# Shaping a minibinder against the Veg protein

The target is the Veg protein from Peptoniphilaceae.

Target sequence: MDQMALIKNELEENLGKRVIVKANKGRKKYVTKKGILKSVYPSIFSVDVKNGDKLTTSTYTYSDVLTHTVKITILDDGIEFKDAKKYS

Starting binder sequence: NSMSGKQAYDLGKDIAKQFPKEVQKKLAKGIEKFRKARSRRAAKRAARRLLKLLKKLAKEYDLDEDDVENLKKMLNAVMQ

The two are predicted to dock like this:
Amino acid sequence: MDQMALIKNELEENLGKRVIVKANKGRKKYVTKKGILKSVYPSIFSVDVKNGDKLTTSTYTYSDVLTHTVKITILDDGIEFKDAKKYS
Amino acid sequence: NSMSGKQAYDLGKDIAKQFPKEVQKKLAKGIEKFRKARSRRAAKRAARRLLKLLKKLAKEYDLDEDDVENLKKMLNAVMQ
């Protein structure tokens, strides 16, 4: 089983859940944002993240997760957004 | 497995909302080409052209690097 396929499958199972995204911006500078796991695509996934006053759609690769460039923490708090989508 | 034209259209529209309205208008025609792409080759061609336009607009409008990278990742996914 391809490790990126395993990451994709896990994200598919958790579509619509709240997530915390921690992204490495280089030289140990990290940005942490709250968001909703919105869509899962063959090569990338999207998270609707709050940036200040607005909600924006951010994209990440499964390689970003595998290499720890981005850490996704899934919040299993019983809140799910039904408009989340998966694609294959 | 790369993104389809429809997937690129839907995601591209959502990502483009992060840019100023004038930039959104300039990107709109390029994003619409994904909806009209009838083949993987057509979608890849649309992505390459939109990436070139994005780079020009990023410089012209001094666009936020994170916002530009966000769209660039989607375009790269279409091209691969």
């Amino acid at each position: 089983m391809d490790q990126m396929a395993l990451i994709k499958n896990e994200l598919e199972e958790n579509l619509g859940k709240r997530v915390i995204v921690k992204a490495n911006k280089g030289r140990k500078k990290y940005v942490t944002k709250k968001g909703i796991l919105k869509s899962v695509y063959p090569s990338i996934f999207s998270v609707d993240v709050k940036n200040g006053d607005k909600l924006t759609t951010s994209t990440y690769t499964y390689s970003d997760v595998l290499t720890h460039t981005v850490k996704i923490t899934i919040l299993d708090d019983g809140i799910e957004f039904k408009d989340a989508k998966k694609y294959s | 497995n790369s993104m389809s034209g429809k997937q690129a259209y839907d995601l591209g529209k959502d990502i483009a909302k992060q840019f100023p309205k004038e930039v959104q208008k300039k990107l709109a025609k390029g994003i619409e080409k994904f909806r009209k792409a009838r083949s993987r080759r057509a979608a890849k061609r649309a992505a390459r052209r939109l990436l070139k336009l994005l780079k020009k607009l990023a410089k012209e409008y001094d666009l936020d690097e994170d916002d530009v990278e966000n769209l660039k990742k989607m375009l790269n996914a279409v091209m691969q």

None of these binders has been made or tested, so every structure and binding effect is a prediction.

## Helices 1 and 4 along the target's strands

What happens to binding with L11I/D14H/I15M? In the binder's helix 1, L11 rests against target Y41 and T59, D14 against target T57, and I15 against target T59.

Predicted binding gets weaker, so the starting design remains the running best. The mutant has no reliable placement on the target. Isoleucine branches closer to the backbone than leucine and may fit less well, but either of the other replacements could be responsible.

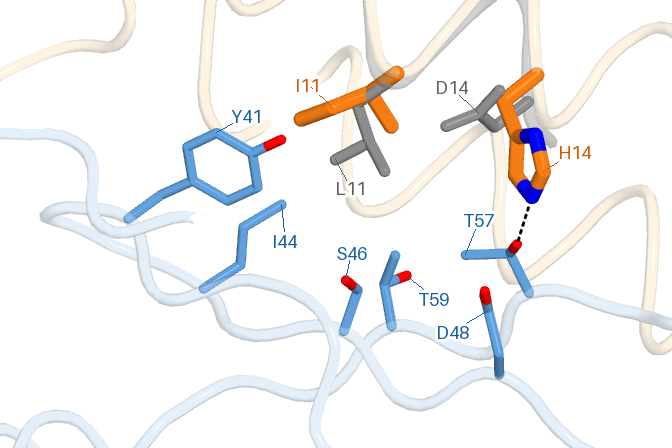
Binder L11I and D14H near target Y41, T57 and T59, with old side chains in gray, new ones in orange and target residues in blue. Each close-up shows one of several predicted models, with close polar atoms joined by dashes; only those that persist from model to model count as bonds in the text.

Would L11A/D66N/N70M outcompete the running best? Binder L11 touches target Y41 and T59. In helix 4, D66 forms a salt bridge with target K25, while N70 lies against target S58 and hydrogen-bonds to T59 and the backbone of T57.

No, it is predicted to lose by a wide margin. Its position on the target is uncertain. Shrinking a hydrophobic side chain, removing a charge and giving up a hydrogen-bonding amide could each contribute.

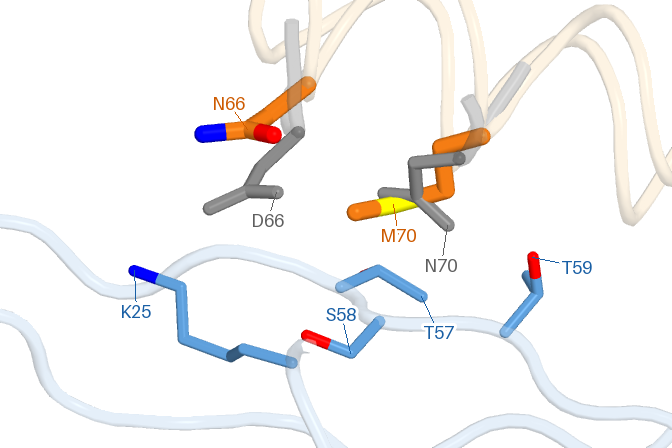
Binder N70M and D66N, with target K25, T57, S58 and T59.

Is N1V/S2I/L11Y expected to be a poorer binder than the running best? N1 and S2, in the binder's opening loop, only graze target P42, whereas L11 sits against target Y41 and T59.

Yes, it is modelled as a poorer binder, and its contacts cannot be assigned with confidence. Since the loop residues touch so little, the likelier cause is a tyrosine ring fitting poorly in leucine's place.

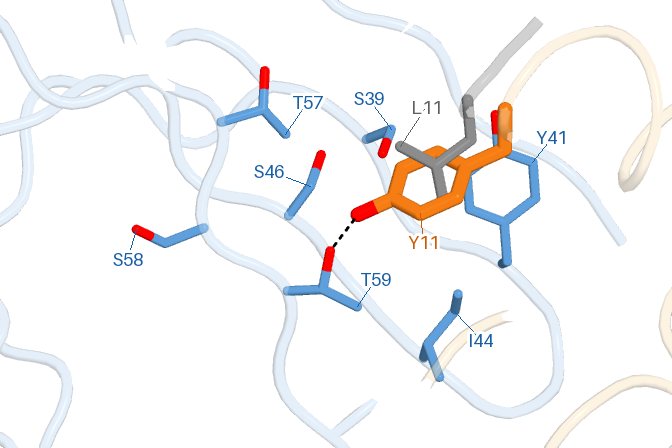
Binder L11Y among target Y41, I44, S46 and T59.

Should we expect L11F/D66Y to keep, gain or lose binding? Aromatic rings replace both the binder leucine that meets target Y41 and T59 and the aspartate that pairs with target K25.

It is expected to lose a great deal, and no dependable bound arrangement emerges. Phenylalanine is hydrophobic but flatter and more rigid than leucine, and tyrosine cannot supply aspartate's negative charge. Either difference may matter.

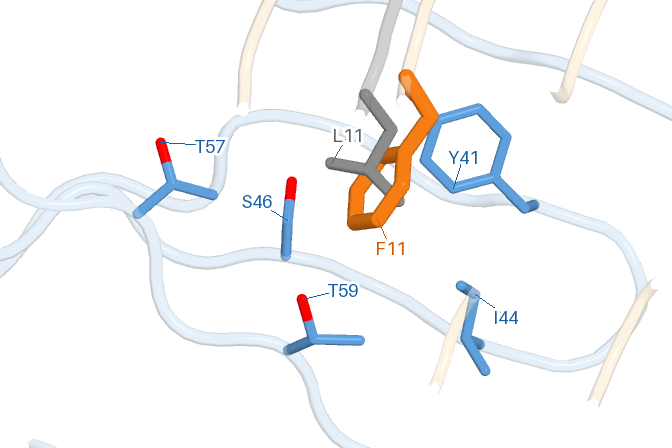
Binder L11F beside target Y41, I44 and T59.

What does Q7M/L11Y/Q18L do to binding? Along binder helix 1, Q7 leans on target Y41 and Y87, L11 meets target Y41 and T59, and Q18 just brushes target K54, T56 and T57.

Computed binding becomes much weaker, with no trustworthy view of the new contacts. The loss exceeds that of the earlier L11Y mutant, which hints that the polar glutamines are useful, although the two mutants also differ in the opening loop.

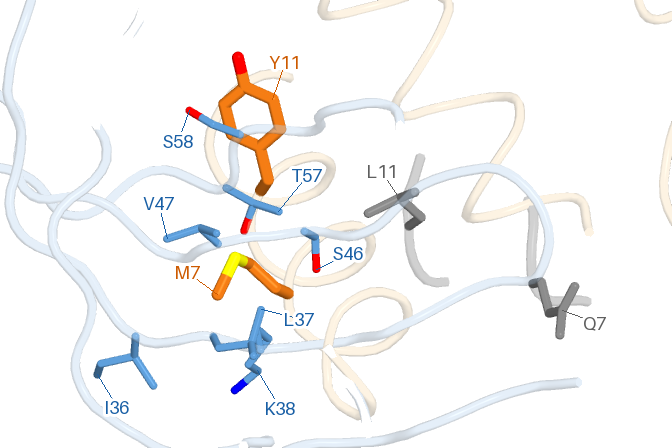
Binder L11Y and Q7M, with the mutant laid onto the earlier design's pose, near target K38, S46, T57 and S58.

## Binder position 70 and the target backbone

Would N1Q/N70L beat the running best to the target? Binder N1 makes only glancing contact with target P42, while N70 hydrogen-bonds to the target backbone at T57 and T59.

No, the prediction puts it far behind and leaves its placement unresolved. Leucine is close to asparagine in size, but its side chain cannot form hydrogen bonds. It may cover polar backbone groups without giving them a partner.

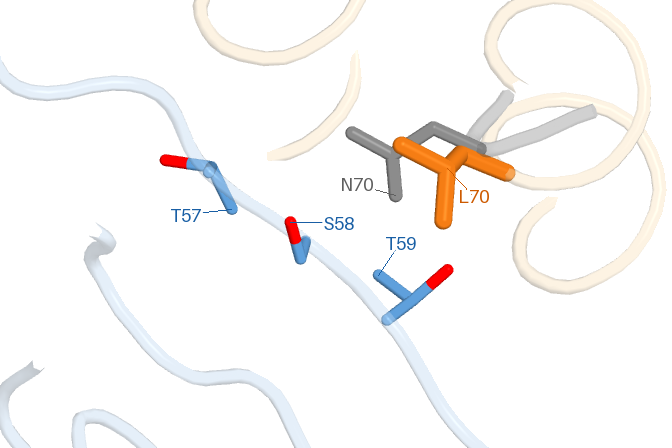
Binder N70L facing target T57, S58 and T59.

Is N1W/N70Y predicted to be a poorer binder than the running best? The same binder asparagines are replaced, one skimming target P42 and the other bonded to the target strand at T57 and T59.

Yes, it is predicted to bind far less well, and it finds no convincing position. Tyrosine can hydrogen-bond, but its hydroxyl sits beyond a bulky ring, probably too far out for such close quarters. A contribution from N1W cannot be excluded.

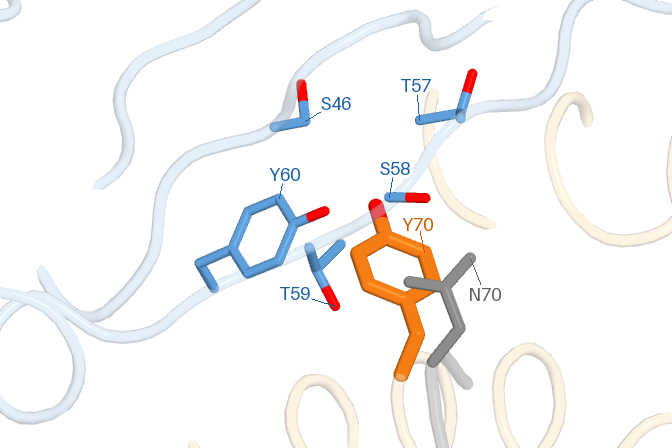
Binder N70Y, with the mutant superimposed on the earlier design's pose, beside target T57, S58, T59 and Y60.

## Helix 1 against the target's threonines and tyrosines

Is D14H/I15E expected to keep, gain or lose binding? Binder D14 lies against target T57, and its neighbour I15 against target T59.

A large loss is predicted, and the bound structure is uncertain. D14H also appeared alongside I15M in a mutant that lost less. That points tentatively to I15E, since partly burying a charge in place of a hydrophobic side chain is usually costly.

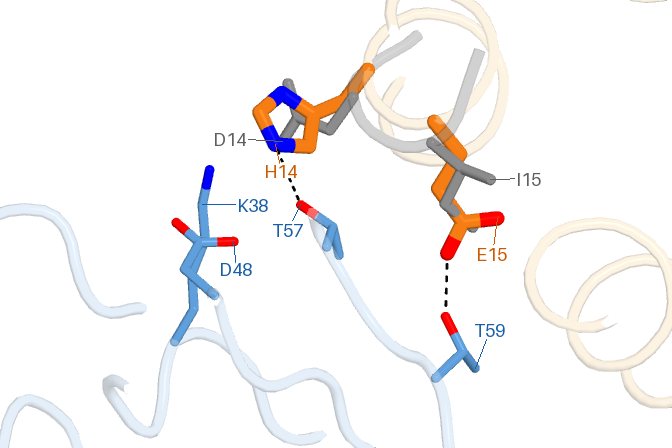
Binder D14H and I15E, with target K38, D48, T57 and T59.

How does binding respond to Q7Y/L11F? Both binder residues touch target Y41, with Q7 also reaching target Y87 and L11 reaching target T59.

Modelled binding falls sharply, leaving no reliable contacts to inspect. Aromatic rings can stack with tyrosines, but only when spacing and angle allow. Here the extra bulk may hold helix 1 away from the target.

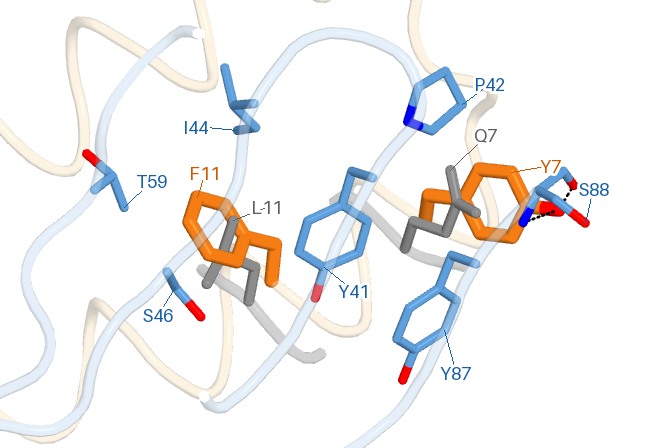
Binder L11F and Q7Y near target Y41, P42, T59 and Y87.

Could Q7F/L11V outcompete the running best? It enlarges the binder residue next to target Y41 and Y87 and shrinks the one next to target Y41 and T59.

No, it is expected to lose heavily, and its docking is unsettled. Valine has less reach than leucine and is less favorable in a helix, while phenylalanine lacks glutamine's flexibility and polarity. Either could spoil the fit around target Y41.

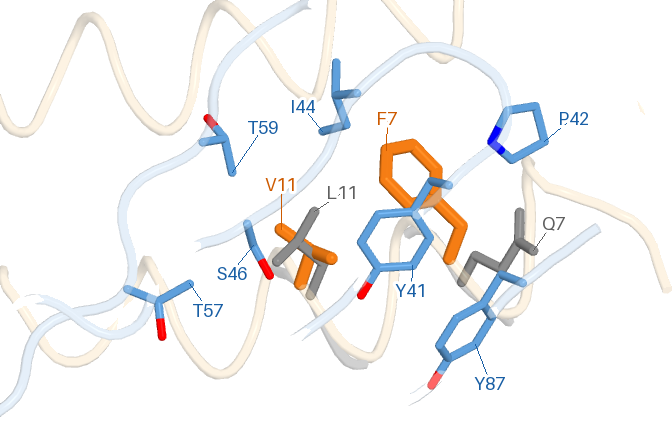
Binder Q7F and L11V, with target Y41, I44, T59 and Y87.

## Helix 4 and the surrounding helices

Is K33R/E60K/N70S expected to be a poorer binder than the running best? Binder K33 in helix 2 and E60 in helix 3 have no lasting contact with the target. N70 touches target S58 and hydrogen-bonds to T57 and T59.

No, it is predicted to be a better binder, and it becomes the running best with all three replacements. S70 still hydrogen-bonds to the backbone of target T59, and its own backbone still bonds to that residue, but the contacts with target T57 and S58 go. Meanwhile, binder Q18 gains a hydrogen bond to the target T57 backbone and settles against T56, and binder I15 reaches T57.

A small polar serine may let helix 1 approach the strand while preserving bonds that methionine, leucine and tyrosine would struggle to make. The two distant replacements could also contribute, so the credit cannot go to N70S alone.

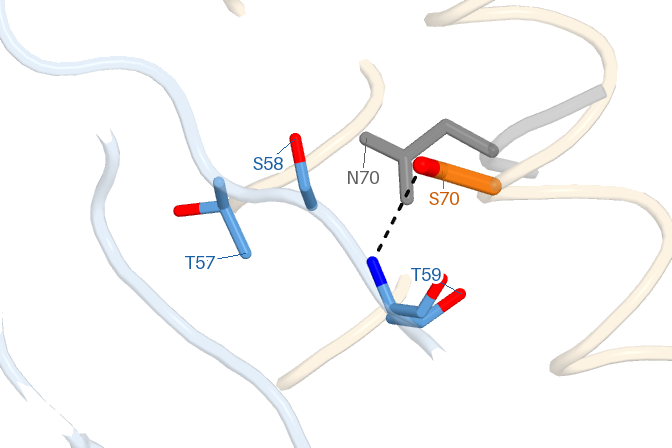
Binder N70S next to target T57, S58 and T59.

Would K73Y/A77L be expected to keep, gain or lose binding? In binder helix 4, K73 forms a salt bridge with target D64, and A77 rests on target I44.

It is expected to lose much of its binding and cannot be placed with confidence. Tyrosine removes the positive partner of target D64, and leucine may be too large for the space alanine occupies.

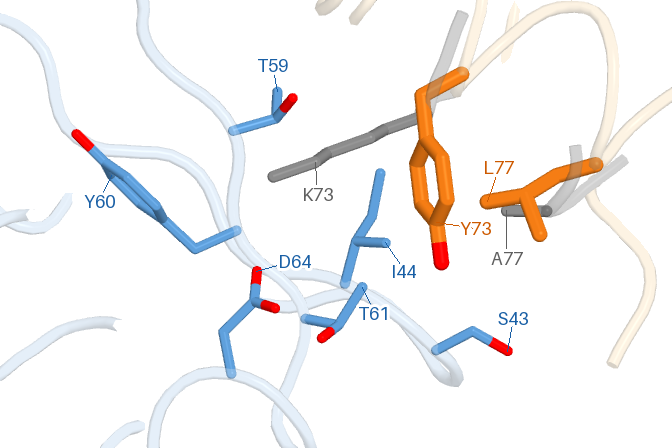
Binder K73Y and A77L near target I44, T59, T61 and D64.

What happens to binding if we go with Q18N/L71M? Binder Q18 touches target T56 and hydrogen-bonds to the backbone of T57, while L71 in helix 4 makes no persistent target contact.

Predicted binding improves greatly, and both replacements join the running best. N18 makes the same contacts with a shorter side chain, and M71 still does not engage the target steadily. Elsewhere, binder D10 gains a hydrogen bond to target Y87, binder I15 leaves target T57, and binder M74 and A77 leave target I44.

These contacts do not readily explain so large a gain. Asparagine may give up less flexibility on binding, or methionine may adjust how the helices sit together, but the effects are not separated.

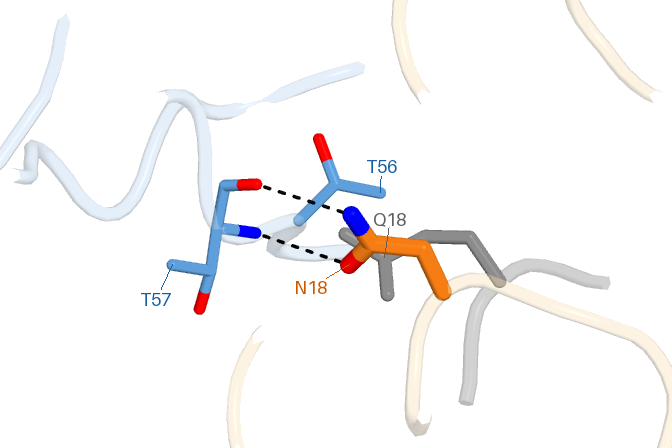
Binder Q18N beside target T56 and T57.

Would Q7E/I15L/S70N win the target from the running best? Binder Q7 now touches target Y41, P42 and Y87. I15 meets target T59, and S70 both rests against and hydrogen-bonds to that threonine.

No, it is predicted to lose, so the running best stands. E7 keeps the same neighbours, L15 adds contact with target T57, and N70 recovers its contacts with target S58 and the T57 backbone. Extra contacts need not mean stronger predicted binding. The new charge at position 7, the altered shape at 15 or the larger side chain at 70 could outweigh them.

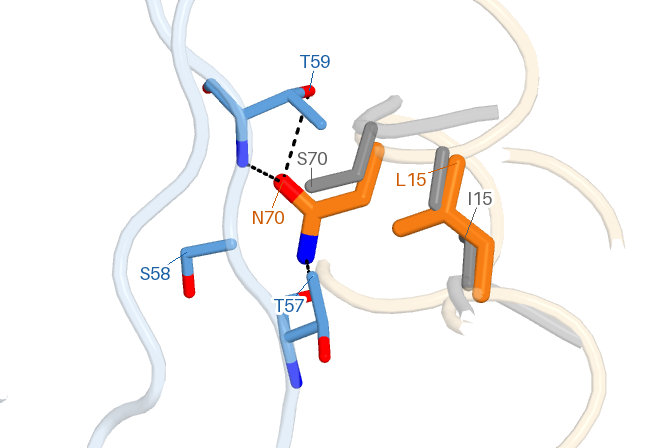
Binder S70N and I15L, with target T57, S58 and T59.

## Behind the interface: helices 2 and 3

Is R35A/K52R predicted to be a weaker binder than the running best? Neither R35 in binder helix 2 nor K52 in helix 3 has a consistent contact with the target.

No, it is modelled as about equivalent, and the running best is kept. A35 and R52 also stay clear of steady contact, which probably explains why even removing a charge makes little difference.

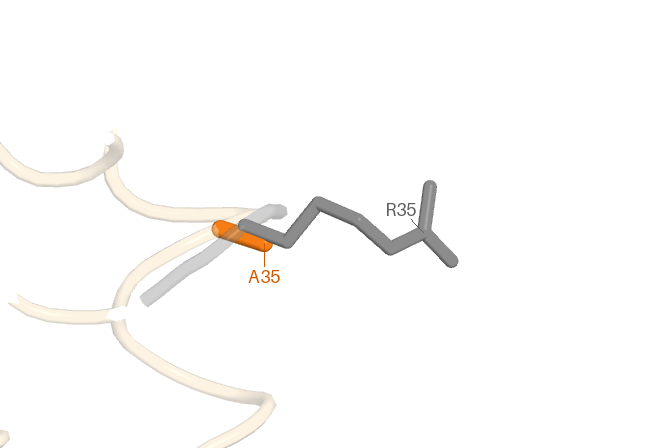
Binder R35A, with no target residue near enough to be drawn.

## The contact faces of helices 1 and 4

Is Q7V/L11S/N18R expected to keep, gain or lose binding? Binder Q7 meets target Y41, P42 and Y87, and L11 meets target Y41 and T59. N18 touches target T56 and bonds to the backbone of T57.

The prediction is a heavy loss, with no clear bound position. Valine and serine probably cover less of target Y41, and arginine may be too long to reproduce asparagine's backbone bond.

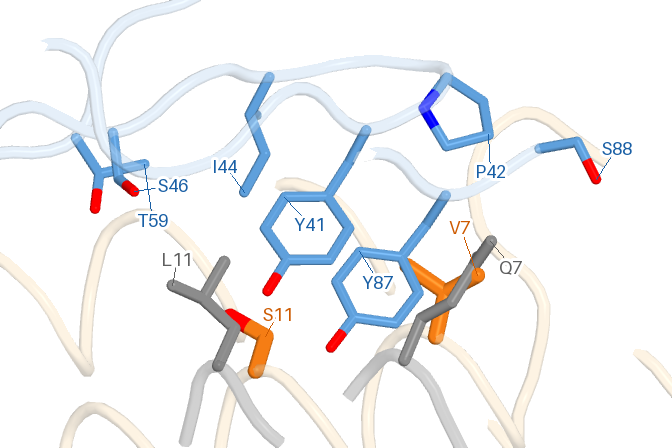
Binder Q7V and L11S near target Y41, P42, T59 and Y87.

What becomes of binding with D66E/K73V? Both binder residues form salt bridges, D66 with target K25 and K73 with target D64.

Computed binding gets weaker, and neither replacement is kept. E66 pairs with both K25 and K33 of the target, while V73 touches target T59 and loses the bridge to D64. Binder M74 and A77 return to target I44, but S70 no longer sits snugly against target T59. Both mutants that replace K73 fare worse, suggesting that its charge matters, though neither changes it alone.

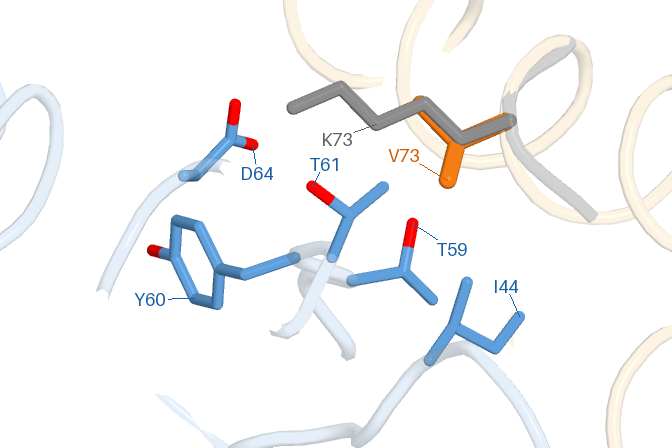
Binder K73V among target I44, T59, T61 and D64.

## The interface as a whole

The best design overall carries Q18N/K33R/E60K/N70S/L71M. It is predicted to bind far better than the starting design, and its interface is modelled with confidence.

Final binder sequence: NSMSGKQAYDLGKDIAKNFPKEVQKKLAKGIERFRKARSRRAAKRAARRLLKLLKKLAKKYDLDEDDVESMKKMLNAVMQ

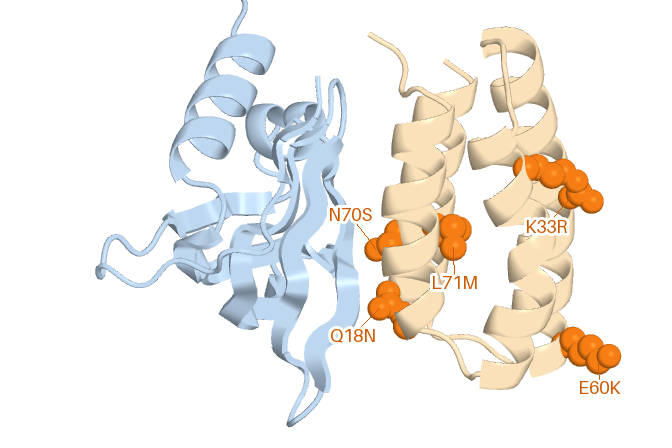
The final complex, with the target in pale blue, the binder in pale orange and side chains that differ from the start as orange spheres.

The predictions favor a binder that holds the target strand from T56 to T59 with short polar side chains. Asparagine at binder position 18 bonds to the target backbone at T57, and serine at 70 does so at T59. Binder D14 and the hydrophobic I15 cover the same two threonines, while leucine at 11 spans target T59 and Y41.

Around the target's tyrosines, the favored design uses binder M3 against target Y41 and I44, a neutral Q7 against target Y41, P42 and Y87, and D10 as a hydrogen-bond partner for target Y87. Helix 4 supplies complementary charges, negative at 66 for target K25 and positive at 73 for target D64. Binder M71 accompanies the largest predicted gain and may help indirectly.

Because the replacements come in groups, the cautions are inferences. The predictions favor keeping binder Q7 and L11, since every mutant that alters either fares worse. They argue against aromatic rings at those positions, a negative charge at 15, bulky or hydrophobic side chains at 70, and giving up either salt bridge.